Engineer: The target is a DUF1801 domain-containing protein from a Flavobacteriales bacterium, and the binder is an 88-residue minibinder.

Target sequence: MVINNKSSVNRISKKIAFEFVLEALISLDPIVKPMFGCHAIYVEEKIIFMLRNRESEPYDNGVWLATSPQYHTSLERELPSMRSIKLFGGGKTKWQNIPMEADDFEESVFKACEMVLNRDI

Starting binder: QRLRLLFRRLIRLLDLLRREGFRVPRSAVERVFNYIDNRASDDEDGVVDVFMFAFLALSEDNDEMENFFSREFADADDDEILEFLRRQ

A model of the two together, with the target as the first chain:
């Protein structure tokens, strides 16, 4: 079986976008996995975020949230800059984006992290 | 160089998932194909975005498929992803 642990030396040039997210989630012991030019954030073996800052499709750069449908109304209220992902054709899907370009980007991401800590996402 | 390469690589991905025992919902496949058809750009950077879209769309609510993708494509750069799929 091929394990997904590769030498970190071979990936020195891959920087974690929006690394402050890891500090905000530190009490949950998050695991970071590089994936598709982004970084997936796992808590308790469930992916909760994708951290995306790529030159391709920059409209979709930001912190992508793995959301539950039951929380979409409260998420939209608490995170007014959260928007659908153009790469996914838009719409209310599991994955929603707090865009990097939002004026309240960092504030919104900290709020999303609080909602993860409270299991309200 | 229209989009034929991307469609071929997607087909190889679907064949890989089928060989691994996954059932791939038709609606998820249609979303990925519609995404590829509607792309404004078909440059090489877009290949990774297509496969990330395919990963998240195909593995939505399927933890086993998500884990398979995470295991197979963790730490992979664009060239490594393309090489892996070419070998399939």

What is the site like?

Analyst: It has a hydrophobic center, including Met35, Phe36, Met50, Trp64, Leu87, Phe88 and Trp95, bordered by charged residues such as Arg52, Arg54, Glu57 and Lys94. The binder meets it mainly through helix 3. Every structure here, and every gain, loss or lack of change, is computed rather than measured.

Engineer: In helix 3, binder Phe53 touches target Phe88, while binder Leu56 rests against target Trp64, Phe88 and Trp95. What does F53L/L56P do?

Analyst: The mutant ranks lower than the starting design, and its placement is too uncertain to read contacts from. Proline probably disrupts the helix, though the two mutations cannot be judged separately.

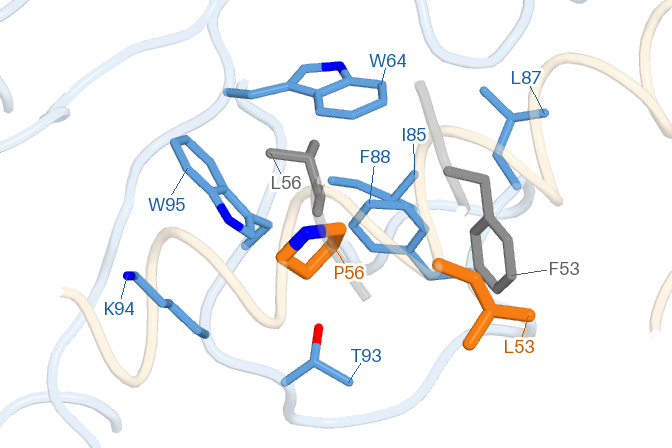
F53L/L56P is overlaid on the earlier pose near target Trp64, Phe88 and Trp95, with old side chains gray, new ones orange and target residues blue. Only one of the repeated predictions is pictured each time, with dashes for its possible hydrogen bonds; the text goes by what most predictions agree on, which may be fewer bonds.

Engineer: Binder Asp45, also in helix 3, lies against target Ser56. How does D45E fare?

Analyst: It ranks about the same, so the starting design stays. Glu45 makes hydrogen bonds involving the backbone along target Arg54, Glu55 and Ser56, but its charge sits near that of Glu55, which may cancel the benefit.

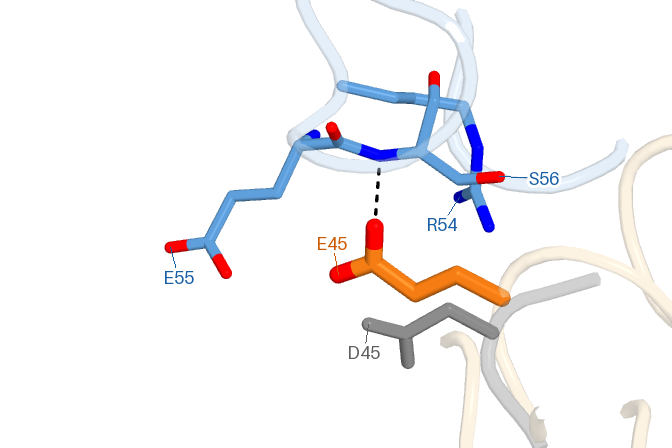
D45E is shown beside target Arg54, Glu55 and Ser56.

Engineer: What about F69A/I81A? Binder Phe69 in helix 4 has no stable target contact, and Ile81 in helix 5 touches target Phe36.

Analyst: The pair is predicted to weaken binding and is dropped. No reliable pose emerges. Shrinking both hydrophobic side chains may loosen the binder's core or its hold on target Phe36.

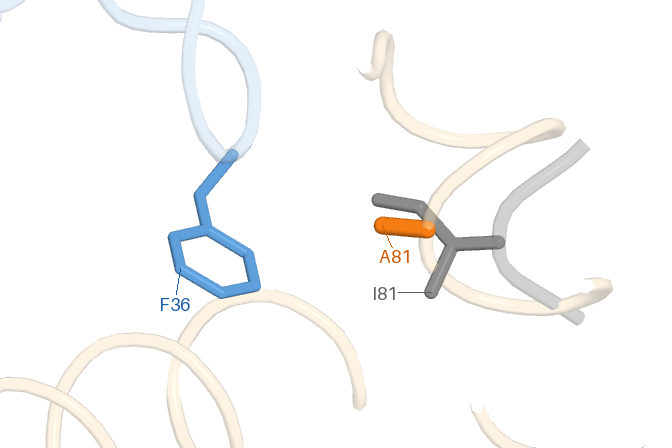
I81A is shown with target Phe36.

Engineer: Binder Asp75 sits in a loop and only grazes target Pro34. What happens with D75G?

Analyst: It ranks higher and becomes the running best. Gly75 forms a backbone-to-backbone hydrogen bond with Pro34, and binder Glu60 and Asp78 gain hydrogen bonds to the backbones of target Lys94 and Gly37, respectively. Glycine's flexibility and small size probably let the loop settle closer.

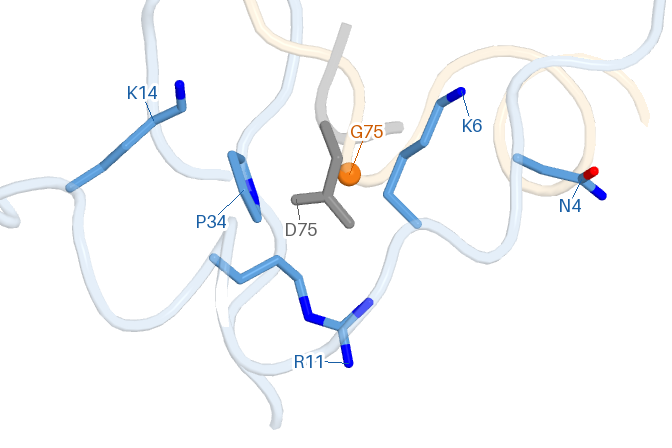
D75G is shown near target Arg11, Lys14 and Pro34.

Engineer: Back in helix 3, binder Phe55 contacts target Met35 and Phe36. What is predicted for F55Y?

Analyst: It is expected to enhance affinity greatly, and it is carried forward. Tyr55 keeps both contacts and reaches target Met50. Binder Arg31 and Ala57 now engage target Phe88, while binder Asp63 loses its salt bridge to target Lys46. The longer aromatic side chain may seat the binder better, although no hydrogen bond from its hydroxyl to the target appears.

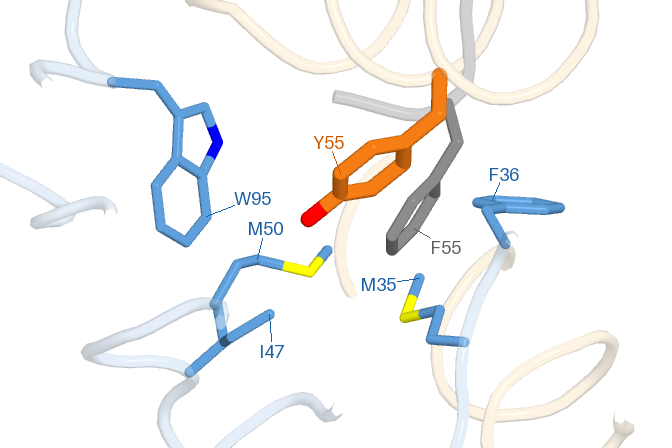
F55Y is shown among target Met35, Phe36, Met50 and Trp95.

Engineer: That binder Arg31, in helix 2, leans on target Phe88 and hydrogen-bonds to its backbone. How does R31H compare?

Analyst: It ranks far lower, so arginine stays. The mutant cannot be placed with confidence. Histidine's shorter reach might matter in this design, but there are no contacts to confirm that.

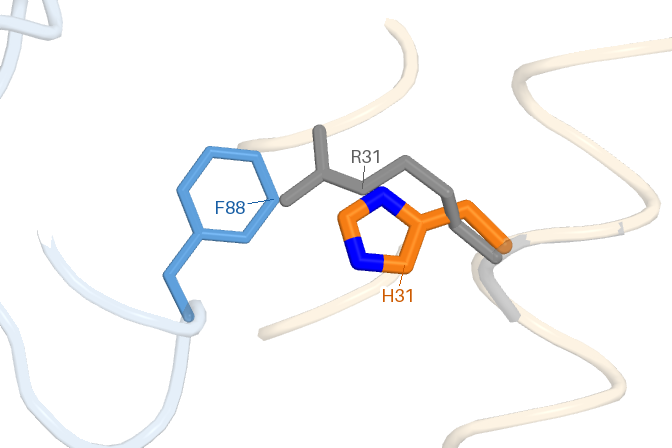
R31H is overlaid on the earlier pose beside target Phe88.

Engineer: Binder loop residue Asp77 brushes target Arg11 and Pro34. And D77N?

Analyst: It is predicted to weaken binding sharply and is not kept. Asn77 has no lasting target contact, and the binder shifts, losing the packing of its Asp45, Tyr55 and Ala57 against target Ser56, Met50 and Phe88, respectively. The negative charge may help position the loop near target Arg11, though such faint contacts hardly explain so large an effect.

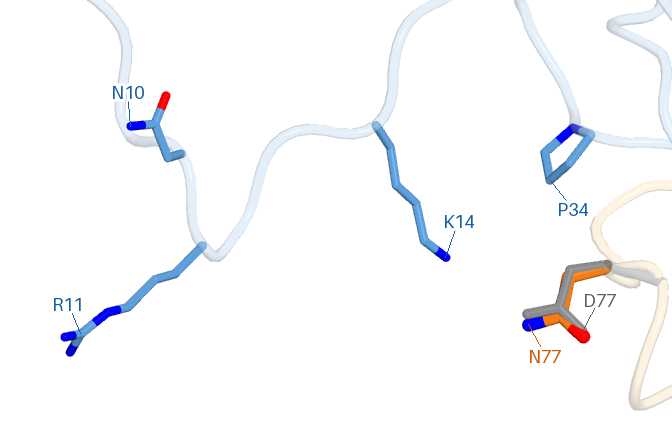
D77N is shown near target Arg11, Lys14 and Pro34.

Engineer: Binder Leu56 still meets target Trp64, Phe88 and Trp95. Binder Glu60, in the following loop, touches target Thr93 and Lys94 and bonds to the latter's backbone. What does L56V/E60M give?

Analyst: A mutant that ranks far lower, has no dependable pose and is discarded. Valine is shorter than leucine and less suited to a helix, so it may fit the aromatic cluster poorly. Losing the glutamate could also contribute.

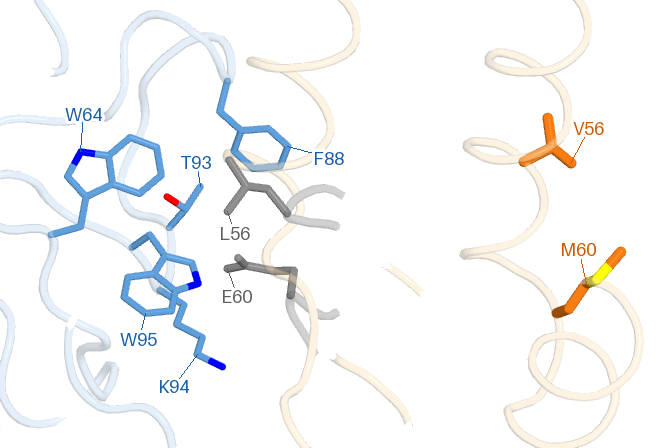
L56V/E60M is overlaid on the earlier pose near target Trp64, Phe88, Lys94 and Trp95.

Engineer: Binder Ser70 in helix 4 touches and hydrogen-bonds to target Tyr42, and binder loop residue Ala76 skims target Pro34 and Met35. What about S70H/A76K?

Analyst: The pair is predicted to strengthen binding, and both mutations join the running best. His70 retains the Tyr42 interactions and adds packing against target Met35 and Ile47. Lys76 stays peripheral, and binder Glu60 lets go of target Thr93 and Lys94. A ring that both packs and hydrogen-bonds is a plausible explanation, but a contribution from the lysine cannot be excluded.

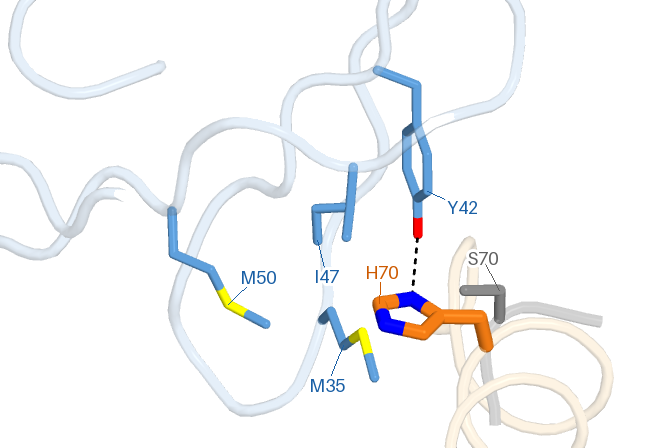
S70H is shown with target Met35, Tyr42, Ile47 and Met50.

Engineer: With binder His70 now against target Met35, Tyr42 and Ile47, what does H70V do?

Analyst: It is expected to reduce affinity greatly, so histidine remains. Val70 touches only Tyr42 and lacks the hydrogen bond that serine and histidine both make. The position seems to favor a polar partner for the tyrosine, ideally with enough reach to cover its neighbors.

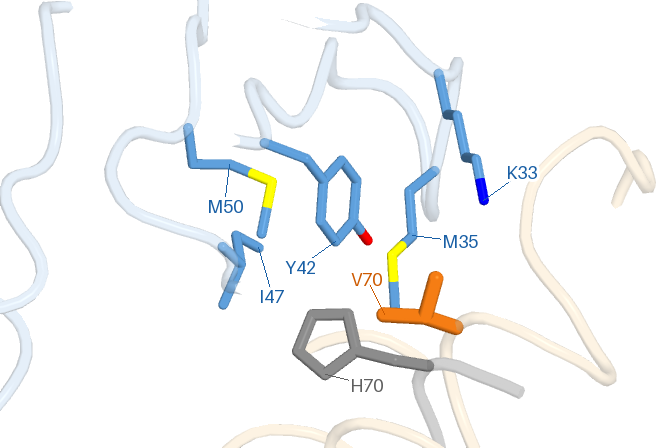
H70V is shown with target Met35, Tyr42 and Ile47.

Engineer: In helix 3, binder Phe51 touches target Phe36, and binder Phe53 now touches target Leu87 and Phe88. How does F51L/F53V rank?

Analyst: Higher, and both mutations are carried forward. Leu51 keeps the Phe36 contact, while Val53 keeps only Leu87. Binder Tyr35 gains a hydrogen bond to target Glu57. Binder Arg39 gives up Leu87 and its bond to the backbone of target Lys86, and rests against that lysine despite their like charges. The smaller side chains may let helix 2 resettle, but neither mutation can be credited alone.

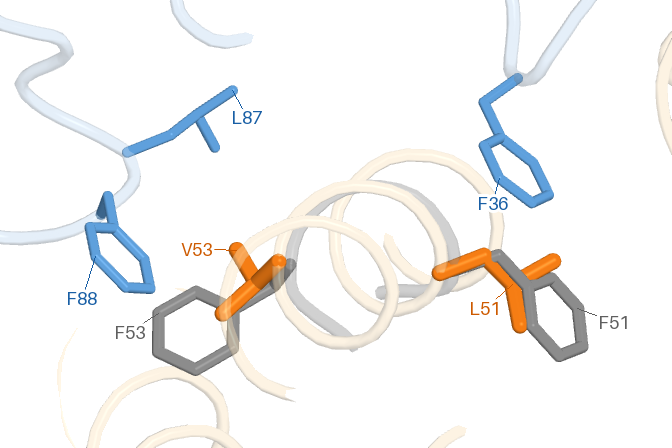
F51L/F53V is shown beside target Phe36, Leu87 and Phe88.

Engineer: In this design, binder Asp45 has a backbone hydrogen bond to target Arg54. What does D45E do here?

Analyst: Predicted affinity is essentially unchanged, and aspartate stays. Glu45 keeps that bond and adds hydrogen bonds and packing with target Ser56. Binder Tyr55 picks up target Met50, but binder Arg31 loses its bond to target Phe88. Extra polar contacts may bring little because they replace bonds to water.

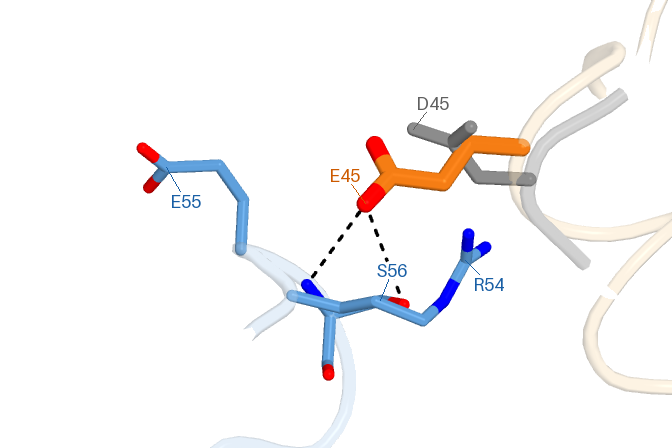
D45E is shown next to target Arg54, Glu55 and Ser56.

Engineer: Binder Asn38 in helix 2 makes no consistent target contact, whereas Met52 in helix 3 nestles among target Phe36, Cys38, Met50 and Trp64. What about N38A/M52L?

Analyst: It ranks about level with the running best and is not adopted. Ala38 also stays clear of the target. Leu52 keeps Phe36 and Trp64 but trades Cys38 and Met50 for target Leu87, and binder Asp45, Val48 and Asp49 lose contact with target Arg54. Covering the aromatic residues may be what matters most here.

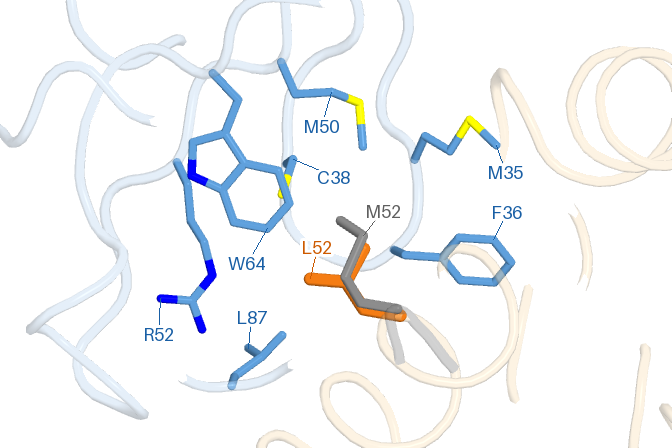
M52L is shown among target Phe36, Cys38, Met50, Trp64 and Leu87.

Engineer: Binder Arg31 now touches target Phe88 and bonds to the backbones of Phe88 and Gly90. How does R31H fare in this setting?

Analyst: Its predicted effect is about neutral, and the running best stands. His31 preserves both Phe88 interactions, and binder Arg39 regains a bond to the backbone of target Lys86. The same mutation ranks far lower in the earlier design, so the intervening mutations apparently change what this position tolerates.

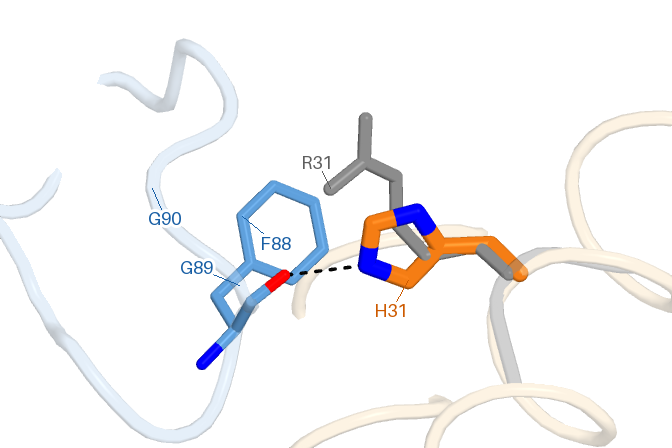
R31H is shown beside target Phe88, Gly89 and Gly90.

Engineer: And M52L alone, replacing the binder methionine that contacts target Phe36, Cys38, Met50 and Trp64?

Analyst: The ranking hardly moves, and methionine is retained. Leu52 holds Phe36 and Trp64, and the same contacts with target Arg54 disappear. Either hydrophobic side chain seems adequate, and the comparison suggests that N38A does little in the double mutant.

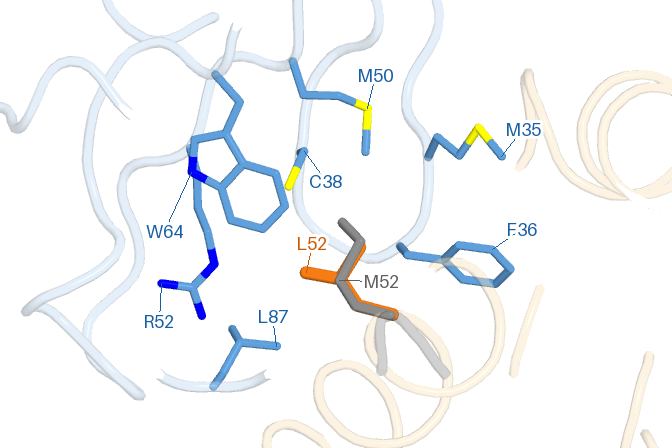
M52L is shown with target Phe36, Cys38, Met50 and Trp64.

Engineer: Binder Ser41 is in a loop, without a persistent target contact. What does S41A change?

Analyst: Expected affinity stays about where it is, and the mutation is left out. Ala41 does not engage the target either, which probably explains the indifference, although binder Arg31 loses its bond to the backbone of target Phe88.

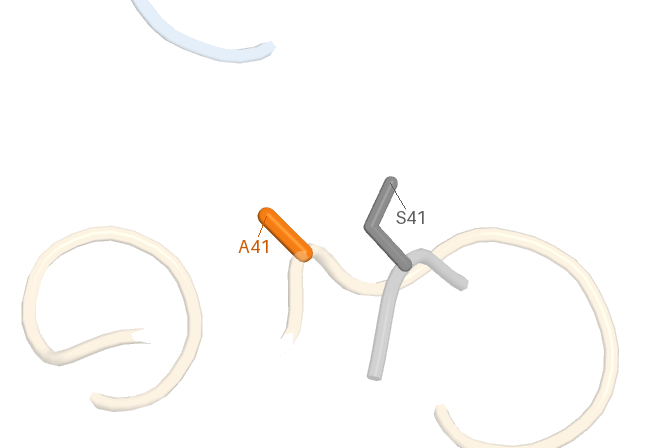
S41A is shown with no target residue close enough to draw.

Engineer: Binder Phe69 in helix 4 rests on target Phe36 in the running best. What happens with F69K?

Analyst: It is predicted to weaken binding greatly and is set aside. Lys69 loses the contact and the pose shifts. Some contacts form, such as binder Val53 with target Phe88, but binder Arg31 leaves Phe88 and binder Tyr35 loses its bond to target Glu57. A charge is probably unwelcome in this hydrophobic spot.

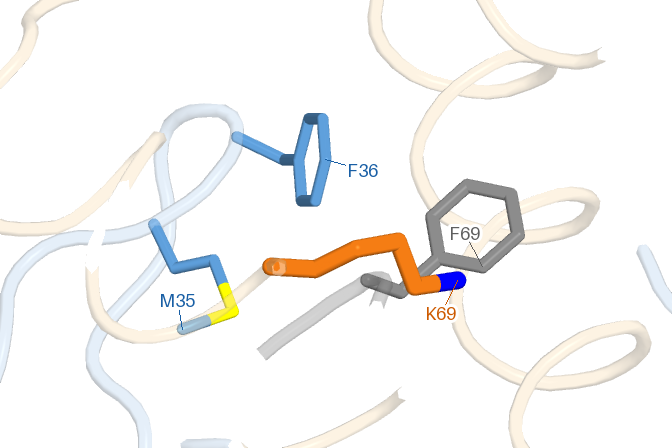
F69K is shown near target Met35 and Phe36.

Engineer: Binder Glu66, in the same helix, forms a salt bridge with target Lys94. What about E66S/F69V, which also replaces the ring lying on target Phe36?

Analyst: That mutant ranks far lower, and neither mutation is kept. Val69 still touches Phe36, but the salt bridge is gone and binder His70 loses target Ile47. New contacts, including a hydrogen bond from binder Ser59 to Lys94, apparently fail to compensate. The lost charge, the lost bulk or both could be responsible.

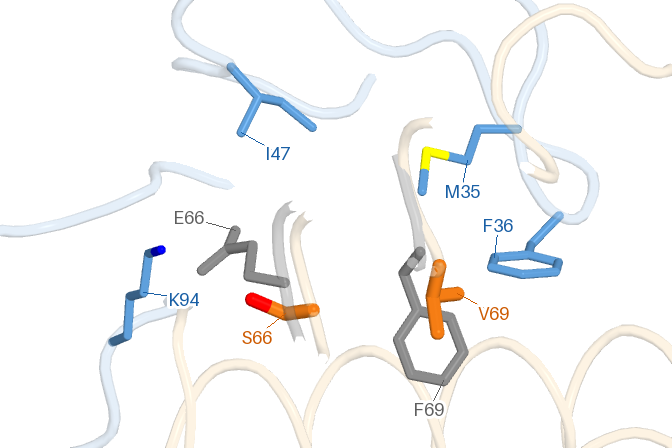
E66S/F69V is shown with target Met35, Phe36, Ile47 and Lys94.

Engineer: How does F69D compare, again starting from binder Phe69 against target Phe36?

Analyst: It is expected to reduce affinity steeply, so phenylalanine stays. Asp69 finds no stable target partner, and the binder shifts, with its Arg31 and Tyr35 losing the same interactions as in F69K. Since both charges fare badly, the likely cause is lost hydrophobic packing rather than the sign of the charge.

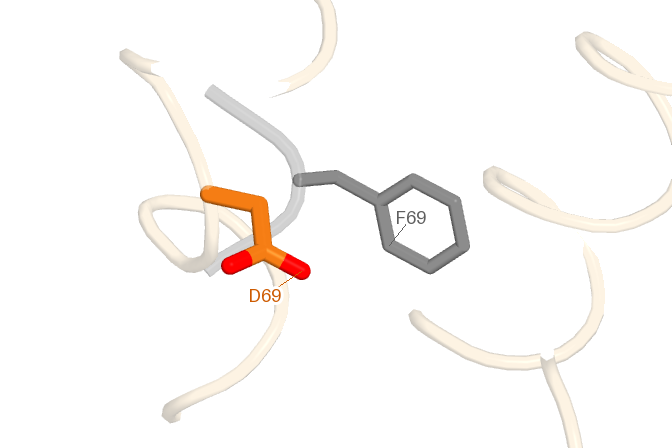
F69D is shown with the old binder overlaid on the new pose and no target residue near enough to draw.

Engineer: Which design is best overall?

Analyst: The one carrying F51L/F53V/F55Y/S70H/D75G/A76K. It ranks far higher than the start, and its interface is predicted with confidence.

Final binder: QRLRLLFRRLIRLLDLLRREGFRVPRSAVERVFNYIDNRASDDEDGVVDVLMVAYLALSEDNDEMENFFHREFAGKDDDEILEFLRRQ

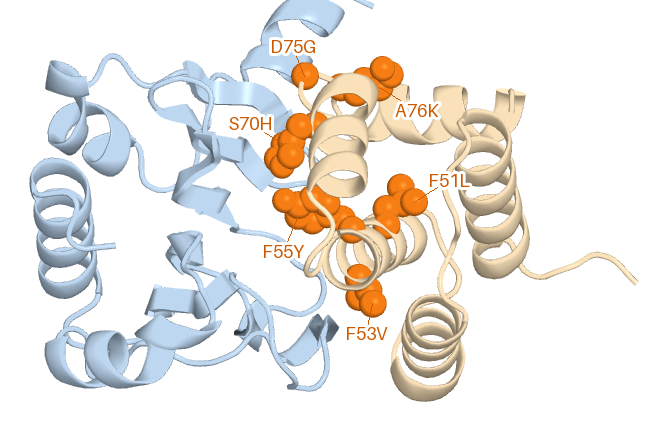
The whole complex is shown with the target pale blue, the binder pale orange and side chains that differ from the start as orange spheres.

Engineer: So what does this target want from a binder?

Analyst: The predictions favor a hydrophobic enclosure for target Phe36, built from binder Val48, Leu51, Met52, Tyr55, Phe69, Phe73 and Ile81. Within it, they prefer tyrosine to phenylalanine at 55, favor keeping phenylalanine at 69, and accept methionine or leucine at 52. Binder Leu56 covers target Trp64, Phe88 and Trp95. Bulk is not always rewarded, since Leu51 and Val53 together outrank the original phenylalanines.

Around that center, they favor histidine at binder position 70, packing and bonding with target Tyr42, glycine at 75 for a backbone bond to target Pro34, and aspartate at 77 despite its faint contacts. The modelled rim pairs binder Asp49 with target Arg52 and Arg54, binder Asp78 with target Arg54, binder Glu66 with target Lys94, and binder Arg39 with target Glu57.

They disfavor a charge at binder position 69, valine at 70 and asparagine at 77. Proline or valine at 56, and small residues at 66, 69 and 81, are suspect, though seen only in double mutants. Extra hydrogen bonds at 45 bring no predicted gain, and arginine is the safer choice at 31, where tolerance of histidine depends on the rest of the binder.